# Changing a minibinder against a cytosolic protein from Pedobacter

Target sequence: MGEYQADQFMASKGYTKLNHNGELIDPLTKAKGKGIDGIWHDPGPPPKYIISETKYGSSKLGKEQLTGDWINKNLDSAISDEKHLDAIQKALDKGTLEKQLLRVDDKGKVITEIITKK

Starting binder: SKEENEEDIEFELIEFYGLLNRLKEFLPEEVFEELYAKVQAAIEAGNYEKAKALIEEARAKYANKVEDREEFEELAEDMIDTAEEIIEIAQQ

The predicted pose of the binder on its target:
């Protein structure tokens, strides 16, 4: 349910999806993938990367989700572009990678929260 | 090539802005906001030397006024090094 709305929300901000070969979630496709829900490039200015996880309704972010360890374990399999992968890994190592929770309500409204956990 | 240089500068700018955002942890809010605006204006004007100089000035002015001086100095040094890399790429 919520991943389609979250992808459309992020794309509407001008961000480019880097995971799933850049493919936005289709409204008729049941997303069953594991790992990172969204990896985004914001061309700026200022340019940045964003790692996102989508939660619908009152569902909670898992304790391990969006931690540095969790991202590091899931990142390589999520991105095929080596230059973006290397730059995101550097941002993770430097503590500069932006992490977002995208909460989607039953009307499809998306609210963002910056996640600061390590 | 010119296109490769611009791409390389973008990767360095991502790092530089990420480090700049971390300065919020060390500086008073008003000081940080003013520094950020000046640095961003310099970068958008292509004046990477000015961006570097603004960080050097902030380091000199605040290093003995922050709680965690060692971490602040390391962060500022990383930013200066990144700015120097950008300047070097831009001169090619």
């Amino acid at each position: 349910m919520g991943e389609y709305q979250a992808d459309q929300f992020m794309a509407s901000k001008g961000y480019t999806k880097l995971n799933h070969n850049g493919e936005l979630i289709d409204p008729l496709t049941k997303a069953k993938g594991k790992g990172i829900d969204g990896i985004w490039h914001d061309p700026g200015p200022p340019p940045k990367y964003i790692i996102s996880e989508t939660k619908y309704g009152s569902s909670k972010l898992g304790k391990e989700q969006l931690t540095g360890d969790w991202i590091n374990k899931n990142l390589d399999s999520a991105i095929s572009d080596e230059k973006h992968l290397d730059a995101i890994q550097k941002a993770l190592d430097k503590g500069t990678l932006e992490k977002q929770l995208l909460r989607v309500d039953d009307k499809g409204k998306v609210i963002t929260e910056i996640i600061t956990k390590k | 090539s010119k296109e490769e240089n611009e791409e390389d500068i973008e990767f360095e700018l991502i790092e530089f802005y990420g480090l700049l955002n971390r300065l919020k942890e060390f500086l008073p809010e008003e000081v940080f906001e003013e520094l950020y605006a000046k640095v961003q204006a310099a970068i958008e004007a292509g004046n990477y030397e000015k961006a570097k100089a603004l960080i050097e000035e902030a380091r000199a002015k605040y290093a003995n006024k922050v709680e965690d001086r060692e971490e602040f100095e390391e962060l500022a040094e990383d930013m200066i090094d990144t700015a120097e890399e950008i300047i070097e790429i831009a001169q090619q």

All structures and outcomes here are computed predictions, not measurements.

## Step 1: E7Q+R22K

Problem: What does E7Q+R22K, in the binder's first helix, do to the starting design?

Solution: The modelled interface improves, and this variant becomes the current lead. E7 forms a salt bridge with target K83, whereas neutral Q7 only grazes it. Like arginine, K22 hydrogen-bonds to the backbone of target K94 and rests against T96. The contacts do not explain the gain, and neither change can be credited alone.

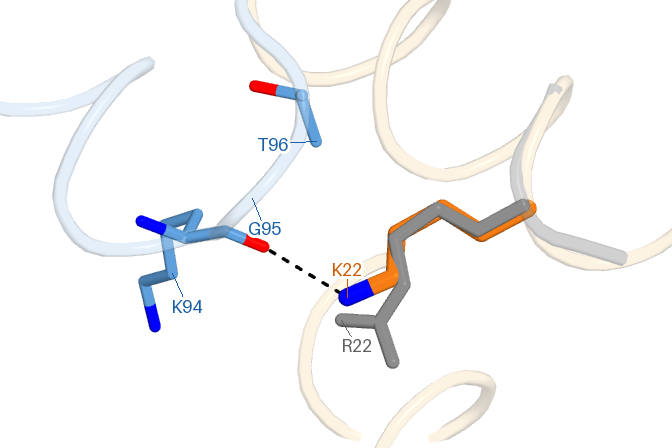
R22K beside target K94, G95 and T96, with the old side chain gray, the new one orange and target residues blue. In every panel, a dashed line is a polar contact in that particular model; some don't hold up in repeat predictions, and the text doesn't count them.

## Step 2: E15D+E44Q

Problem: How does E15D+E44Q, spanning the first two helices, compare with the current lead?

Solution: The pair is expected to hurt. E15 lies against target K90 and forms a salt bridge with it. The shorter D15 does both with K90 and K94, but binder D78 loses its own bridge to K94. Q44 largely gives up glutamate's contact with target P45. Either loss could outweigh the new pairing.

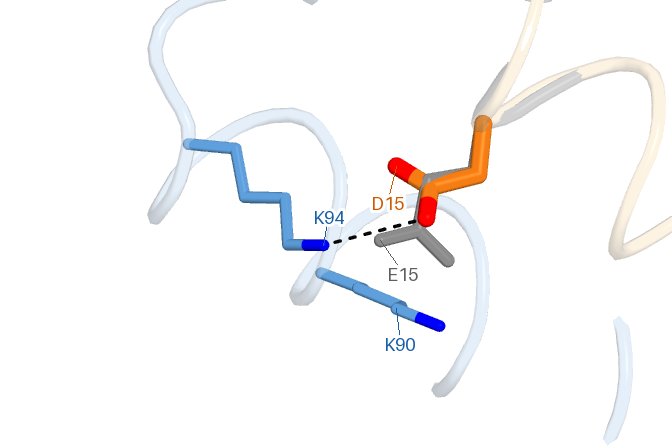
E15D with target K90 and K94.

## Step 3: Q7E+K22N

Problem: What follows from Q7E+K22N?

Solution: The modelled interface deteriorates. E7 regains its salt bridge with target K83, but N22 only brushes target K94, G95 and T96. Asparagine may be too short to keep lysine's backbone hydrogen bond and packing, though its effect is not isolated.

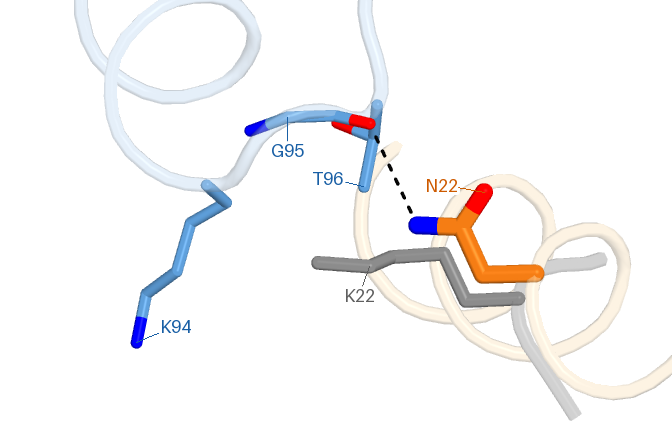
K22N with target K94, G95 and T96.

## Step 4: E4K

Problem: Does E4K, a charge reversal early in the first helix, matter?

Solution: The modelled interface is essentially unchanged, so the current lead stays. Neither side chain touches the target consistently, which probably explains the indifference.

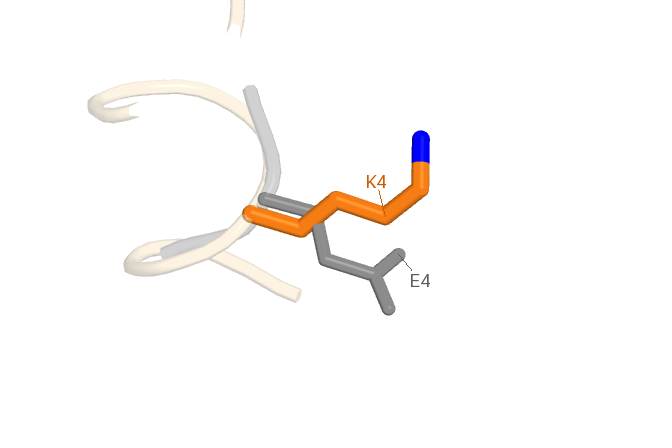
E4K, with no target residue close enough to draw.

## Step 5: K22W

Problem: How does the large aromatic side chain of K22W fare?

Solution: It is expected to hurt badly. W22 lies against target G95 and hydrogen-bonds to its backbone, abandoning lysine's contacts with K94 and T96. A new salt bridge between binder D8 and target K83 does not compensate. This loop seems to suit a slender, flexible, positive side chain better than a rigid ring.

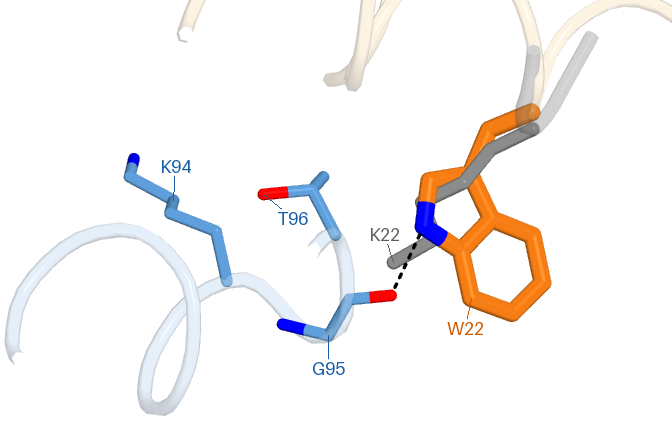
K22W with target K94, G95 and T96.

## Step 6: I14R

Problem: What happens with I14R, midway along the first helix?

Solution: The modelled interface deteriorates sharply. I14 nestles against target P47, K48 and Y49, whereas the arginine variant cannot be placed reliably on the target. A long, charged side chain probably disrupts a site suited to compact hydrophobic packing.

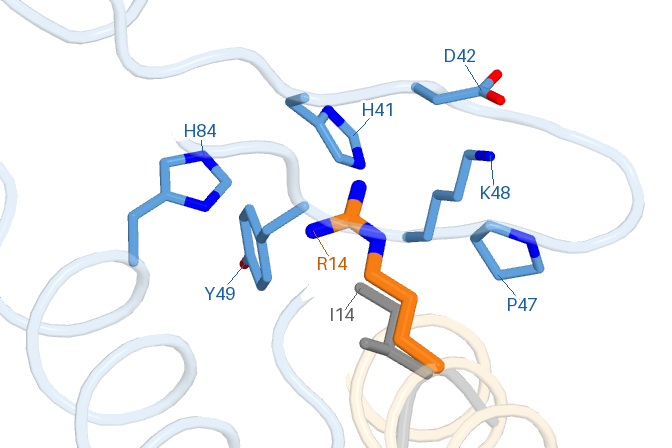
I14R, laid onto the earlier design's pose, with target H41, D42, P47, K48, Y49 and H84.

## Step 7: Y17F

Problem: What is the effect of Y17F, which removes a hydroxyl group?

Solution: This change is expected to hurt. Y17 covers target P46 and P47, while F17 keeps only P46. Aromatic rings pack well on prolines, and the hydroxyl may extend or orient this one enough to meet both.

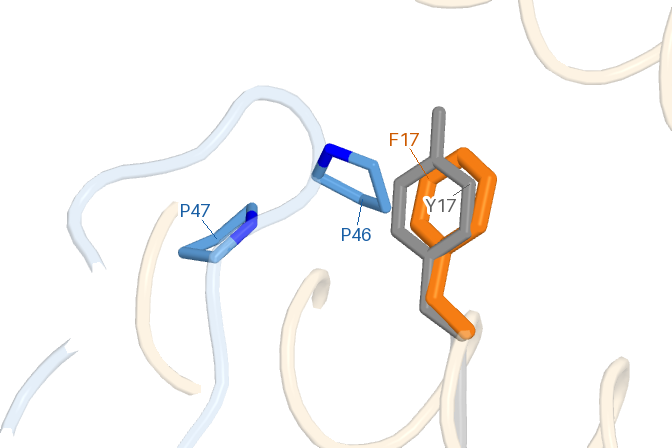
Y17F with target P46 and P47.

## Step 8: E10D

Problem: How does E10D, a shorter acid in the first helix, perform?

Solution: The modelled interface deteriorates greatly. E10 hydrogen-bonds to target H41 and leans on P47, but with D10 the binder's placement becomes uncertain. Charge alone is evidently insufficient, and aspartate may fall short of the histidine.

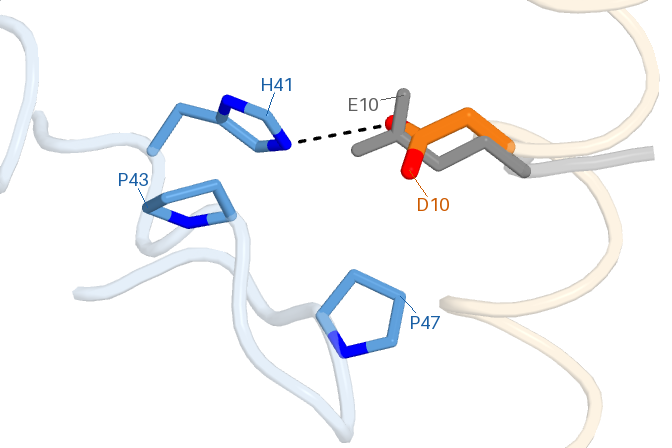
E10D with target H41, P43 and P47.

## Step 9: E44P

Problem: What does E44P do in the second helix?

Solution: The modelled interface holds about level, and the change is not kept. Proline loses glutamate's packing against target P45, suggesting that this contact contributes little.

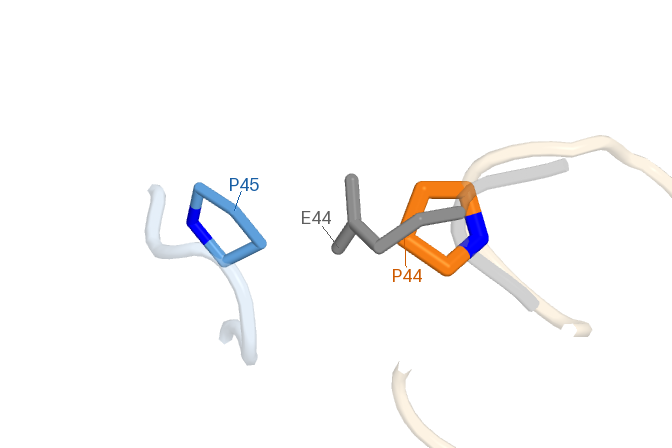
E44P with target P45.

## Step 10: E10Q+E15N

Problem: What comes of E10Q+E15N, which replaces acids with amides?

Solution: Together they are expected to hurt severely. In the current lead, E10 meets target H41 and P47, and E15 pairs with target K90. The variant has no dependable binding position. Neutral amides cannot form salt bridges and accept hydrogen bonds less strongly, but this step cannot apportion the loss.

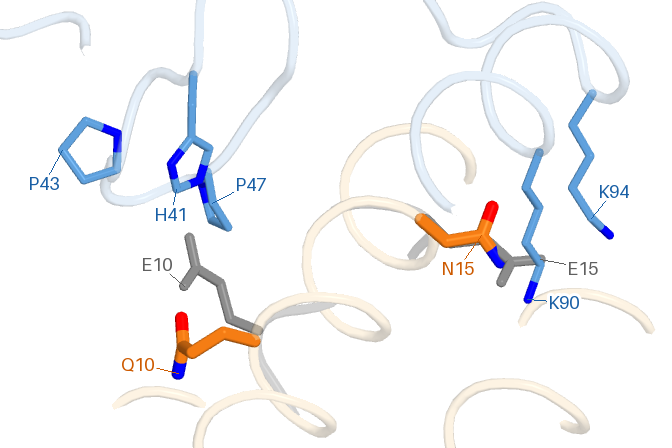
E10Q+E15N with target H41, P43, P47, K90 and K94.

## Step 11: D8Y+K22Q

Problem: Where does D8Y+K22Q leave the design?

Solution: The modelled interface deteriorates markedly. Y8, like D8, only skims target K83. Q22 hydrogen-bonds to the backbone of target K94 and G95 but lacks lysine's packing on T96, while binder E12 gains a salt bridge with target K90. Losing T96 fits the earlier results at position 22, although D8Y may also contribute.

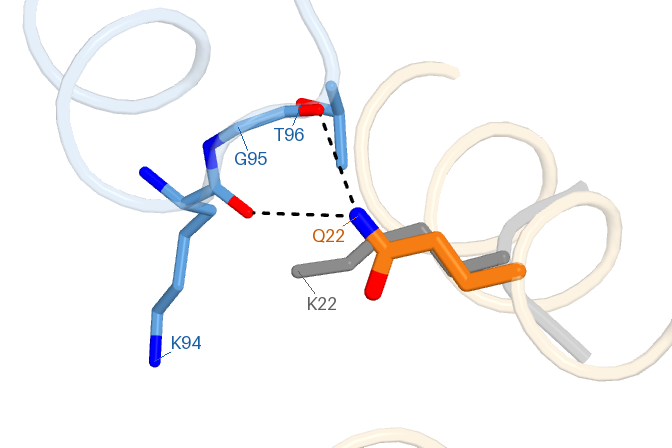
K22Q with target K94, G95 and T96.

## Step 12: E10N

Problem: How does the small amide of E10N fare?

Solution: It is expected to hurt a great deal. N10 loses glutamate's hydrogen bond to target H41 and scarcely reaches P47. As with aspartate, a short side chain seems unable to span the gap.

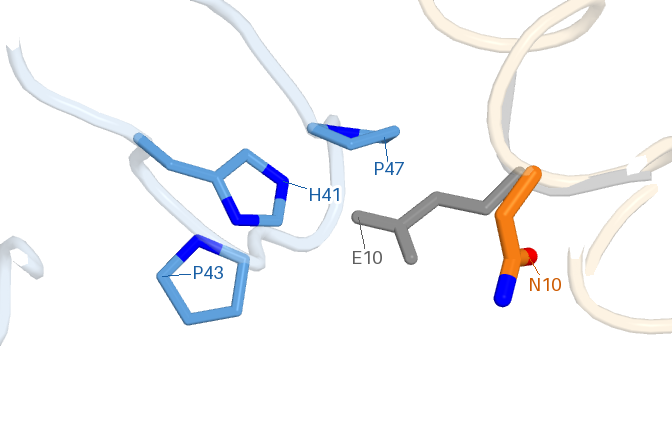
E10N with target H41, P43 and P47.

## Step 13: E10Q

Problem: What does E10Q do by itself?

Solution: The modelled interface deteriorates steeply. Q10 keeps no consistent hold on target H41 or P47, and binder I14 slips off target K48. Glutamine is as long as glutamate, so the group offered to H41 appears to matter as well as reach. This change alone could account for the decline in step 10.

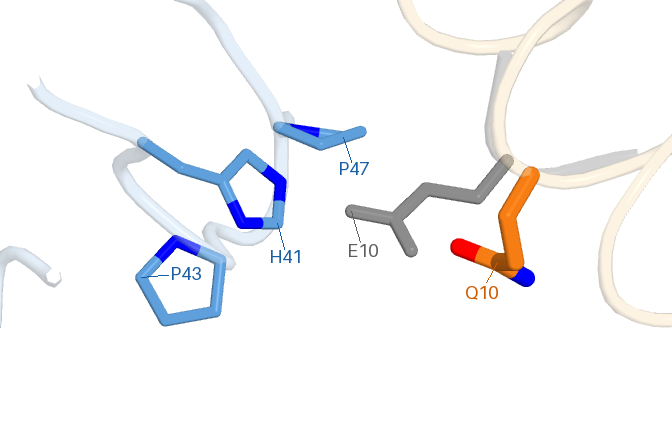
E10Q with target H41, P43 and P47.

## Step 14: E44G

Problem: What results when E44G removes a side chain altogether?

Solution: The modelled interface is much the same, and the current lead stands. Glycine, like proline, gives up the contact with target P45 at no evident cost. This hints that E15D was the more harmful change in step 2.

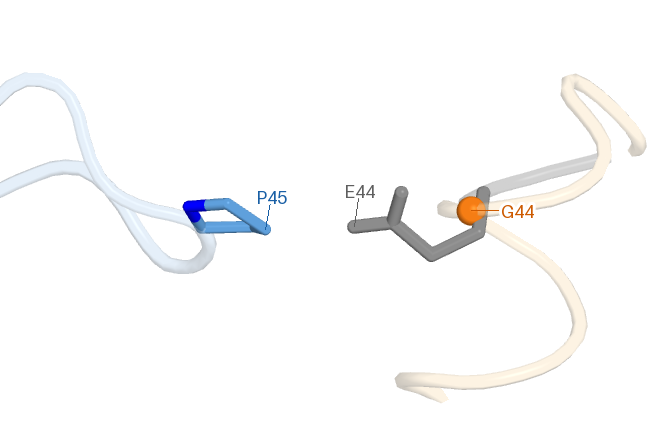
E44G with target P45.

## Step 15: Q40L+D78V

Problem: What does Q40L+D78V, in the second and fourth helices, bring about?

Solution: The pair is expected to hurt heavily, and the variant's position on the target is uncertain. Q40 only grazes target P45 and P46, whereas D78 forms a salt bridge with target K94 that valine cannot make. That loss is a plausible cause, but neither change is tested alone.

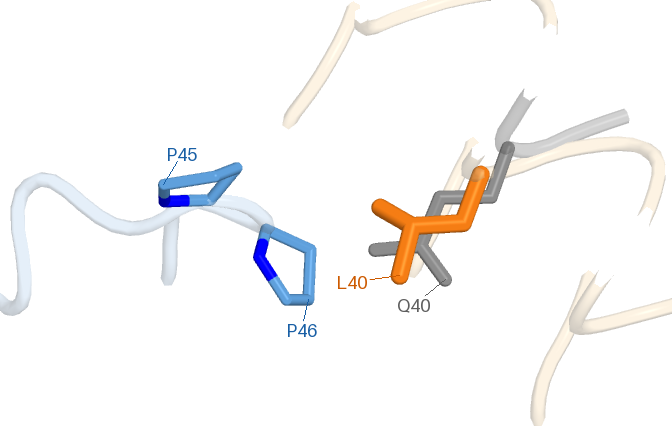
Q40L with target P45 and P46.

## Step 16: E10Y

Problem: How does an aromatic ring fare in E10Y?

Solution: The modelled interface improves, and E10Y enters the current lead. Y10 preserves the hydrogen bond to target H41 and the packing on P47. It also lies against H41 and hydrogen-bonds to the backbone of target P43. Elsewhere, binder Q7 settles against target K83, while binder I14 leaves target K48. Negative charge is therefore not required: what seems to count is engaging H41, which tyrosine can do with both ring and hydroxyl.

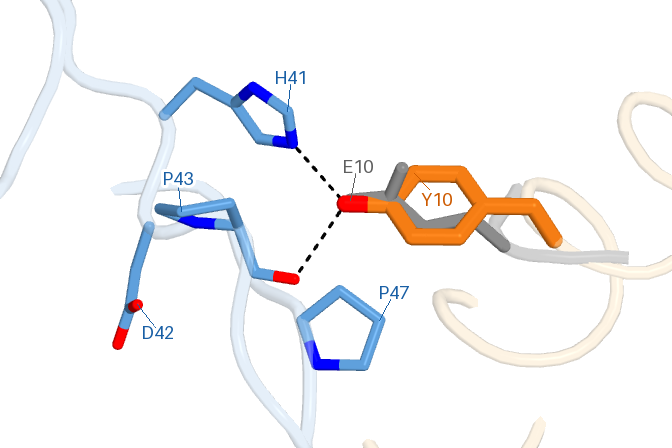
E10Y with target H41, D42, P43 and P47.

## Step 17: Q40Y

Problem: What is the effect of Q40Y in the second helix?

Solution: It is expected to help, and is carried forward in the current lead. Where glutamine merely brushes target P45 and P46, tyrosine rests against P45. Its broad ring probably offers the proline a better packing surface.

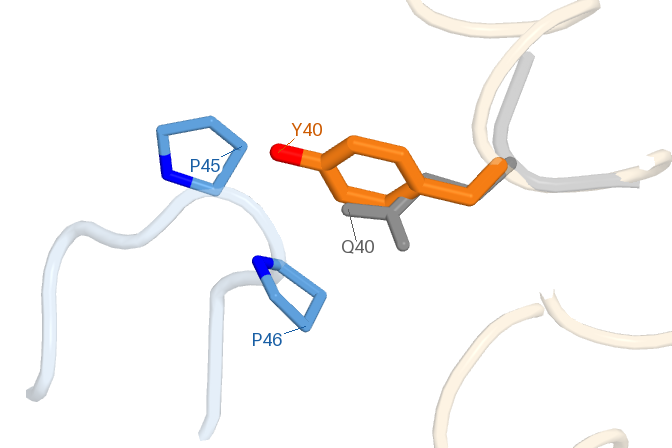
Q40Y with target P45 and P46.

## Step 18: E15D+Y36M

Problem: How does E15D+Y36M compare with the current lead?

Solution: The modelled interface deteriorates substantially. D15 loses glutamate's packing and salt bridge with target K90 and only grazes K94, while M36 gives up tyrosine's faint contact with target P46. Binder E12 picks up a bridge to K90, but binder Y10 loses its bond to the P43 backbone and binder E44 leaves P45. Both variants containing E15D decline, suggesting that glutamate's length matters, although the change is never isolated.

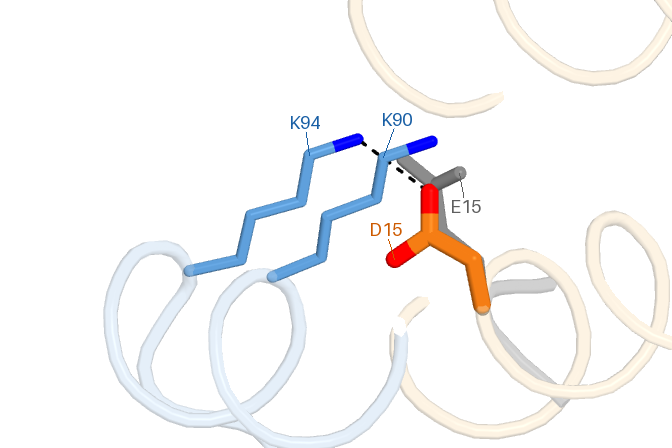
E15D with target K90 and K94.

## The final design

The best design comes from step 17 and carries E7Q+E10Y+R22K+Q40Y. Its interface is predicted with confidence and improves greatly on the start.

Final binder: SKEENEQDIYFELIEFYGLLNKLKEFLPEEVFEELYAKVYAAIEAGNYEKAKALIEEARAKYANKVEDREEFEELAEDMIDTAEEIIEIAQQ

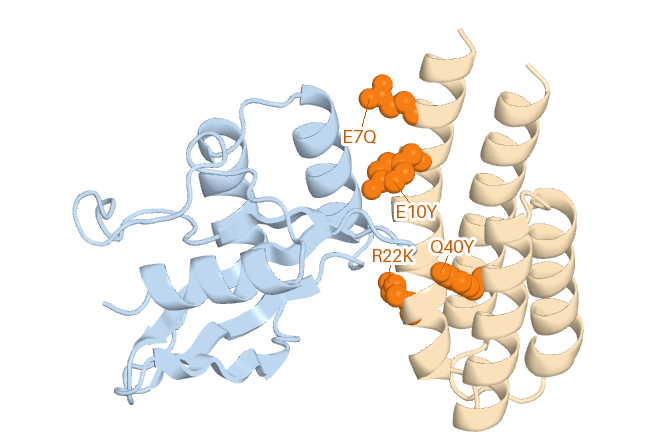
The whole final complex, with the target pale blue, the binder pale orange and side chains that differ from the start as orange spheres.

## What this target wants from a binder

Around target H41 and the P43–P47 loop, the predictions favor tyrosines. Binder Y10 engages H41, P47 and the P43 backbone, Y17 covers P46 and P47, and Y40 lies on P45. Beside them, the compact, hydrophobic I14 fits against target P47 and Y49.

Along the target's helical face, the favored design uses binder E15 and D78 to form salt bridges with target K90 and K94, respectively. Binder Q7 hydrogen-bonds to target K83, and binder F11, never varied, rests against K83, H84 and A87. Position 22 appears to need a long, positive side chain that meets both the target's K94 backbone and T96, which the unvaried binder L19 also touches.

The predictions argue against aspartate, asparagine or glutamine at binder position 10, arginine at 14, phenylalanine at 17 and tryptophan at 22. Less certainly, because the changes come in pairs, they discourage shortening E15, removing the acid at 78 and placing amides at 22. Positions 4 and 44 tolerate the single changes tried.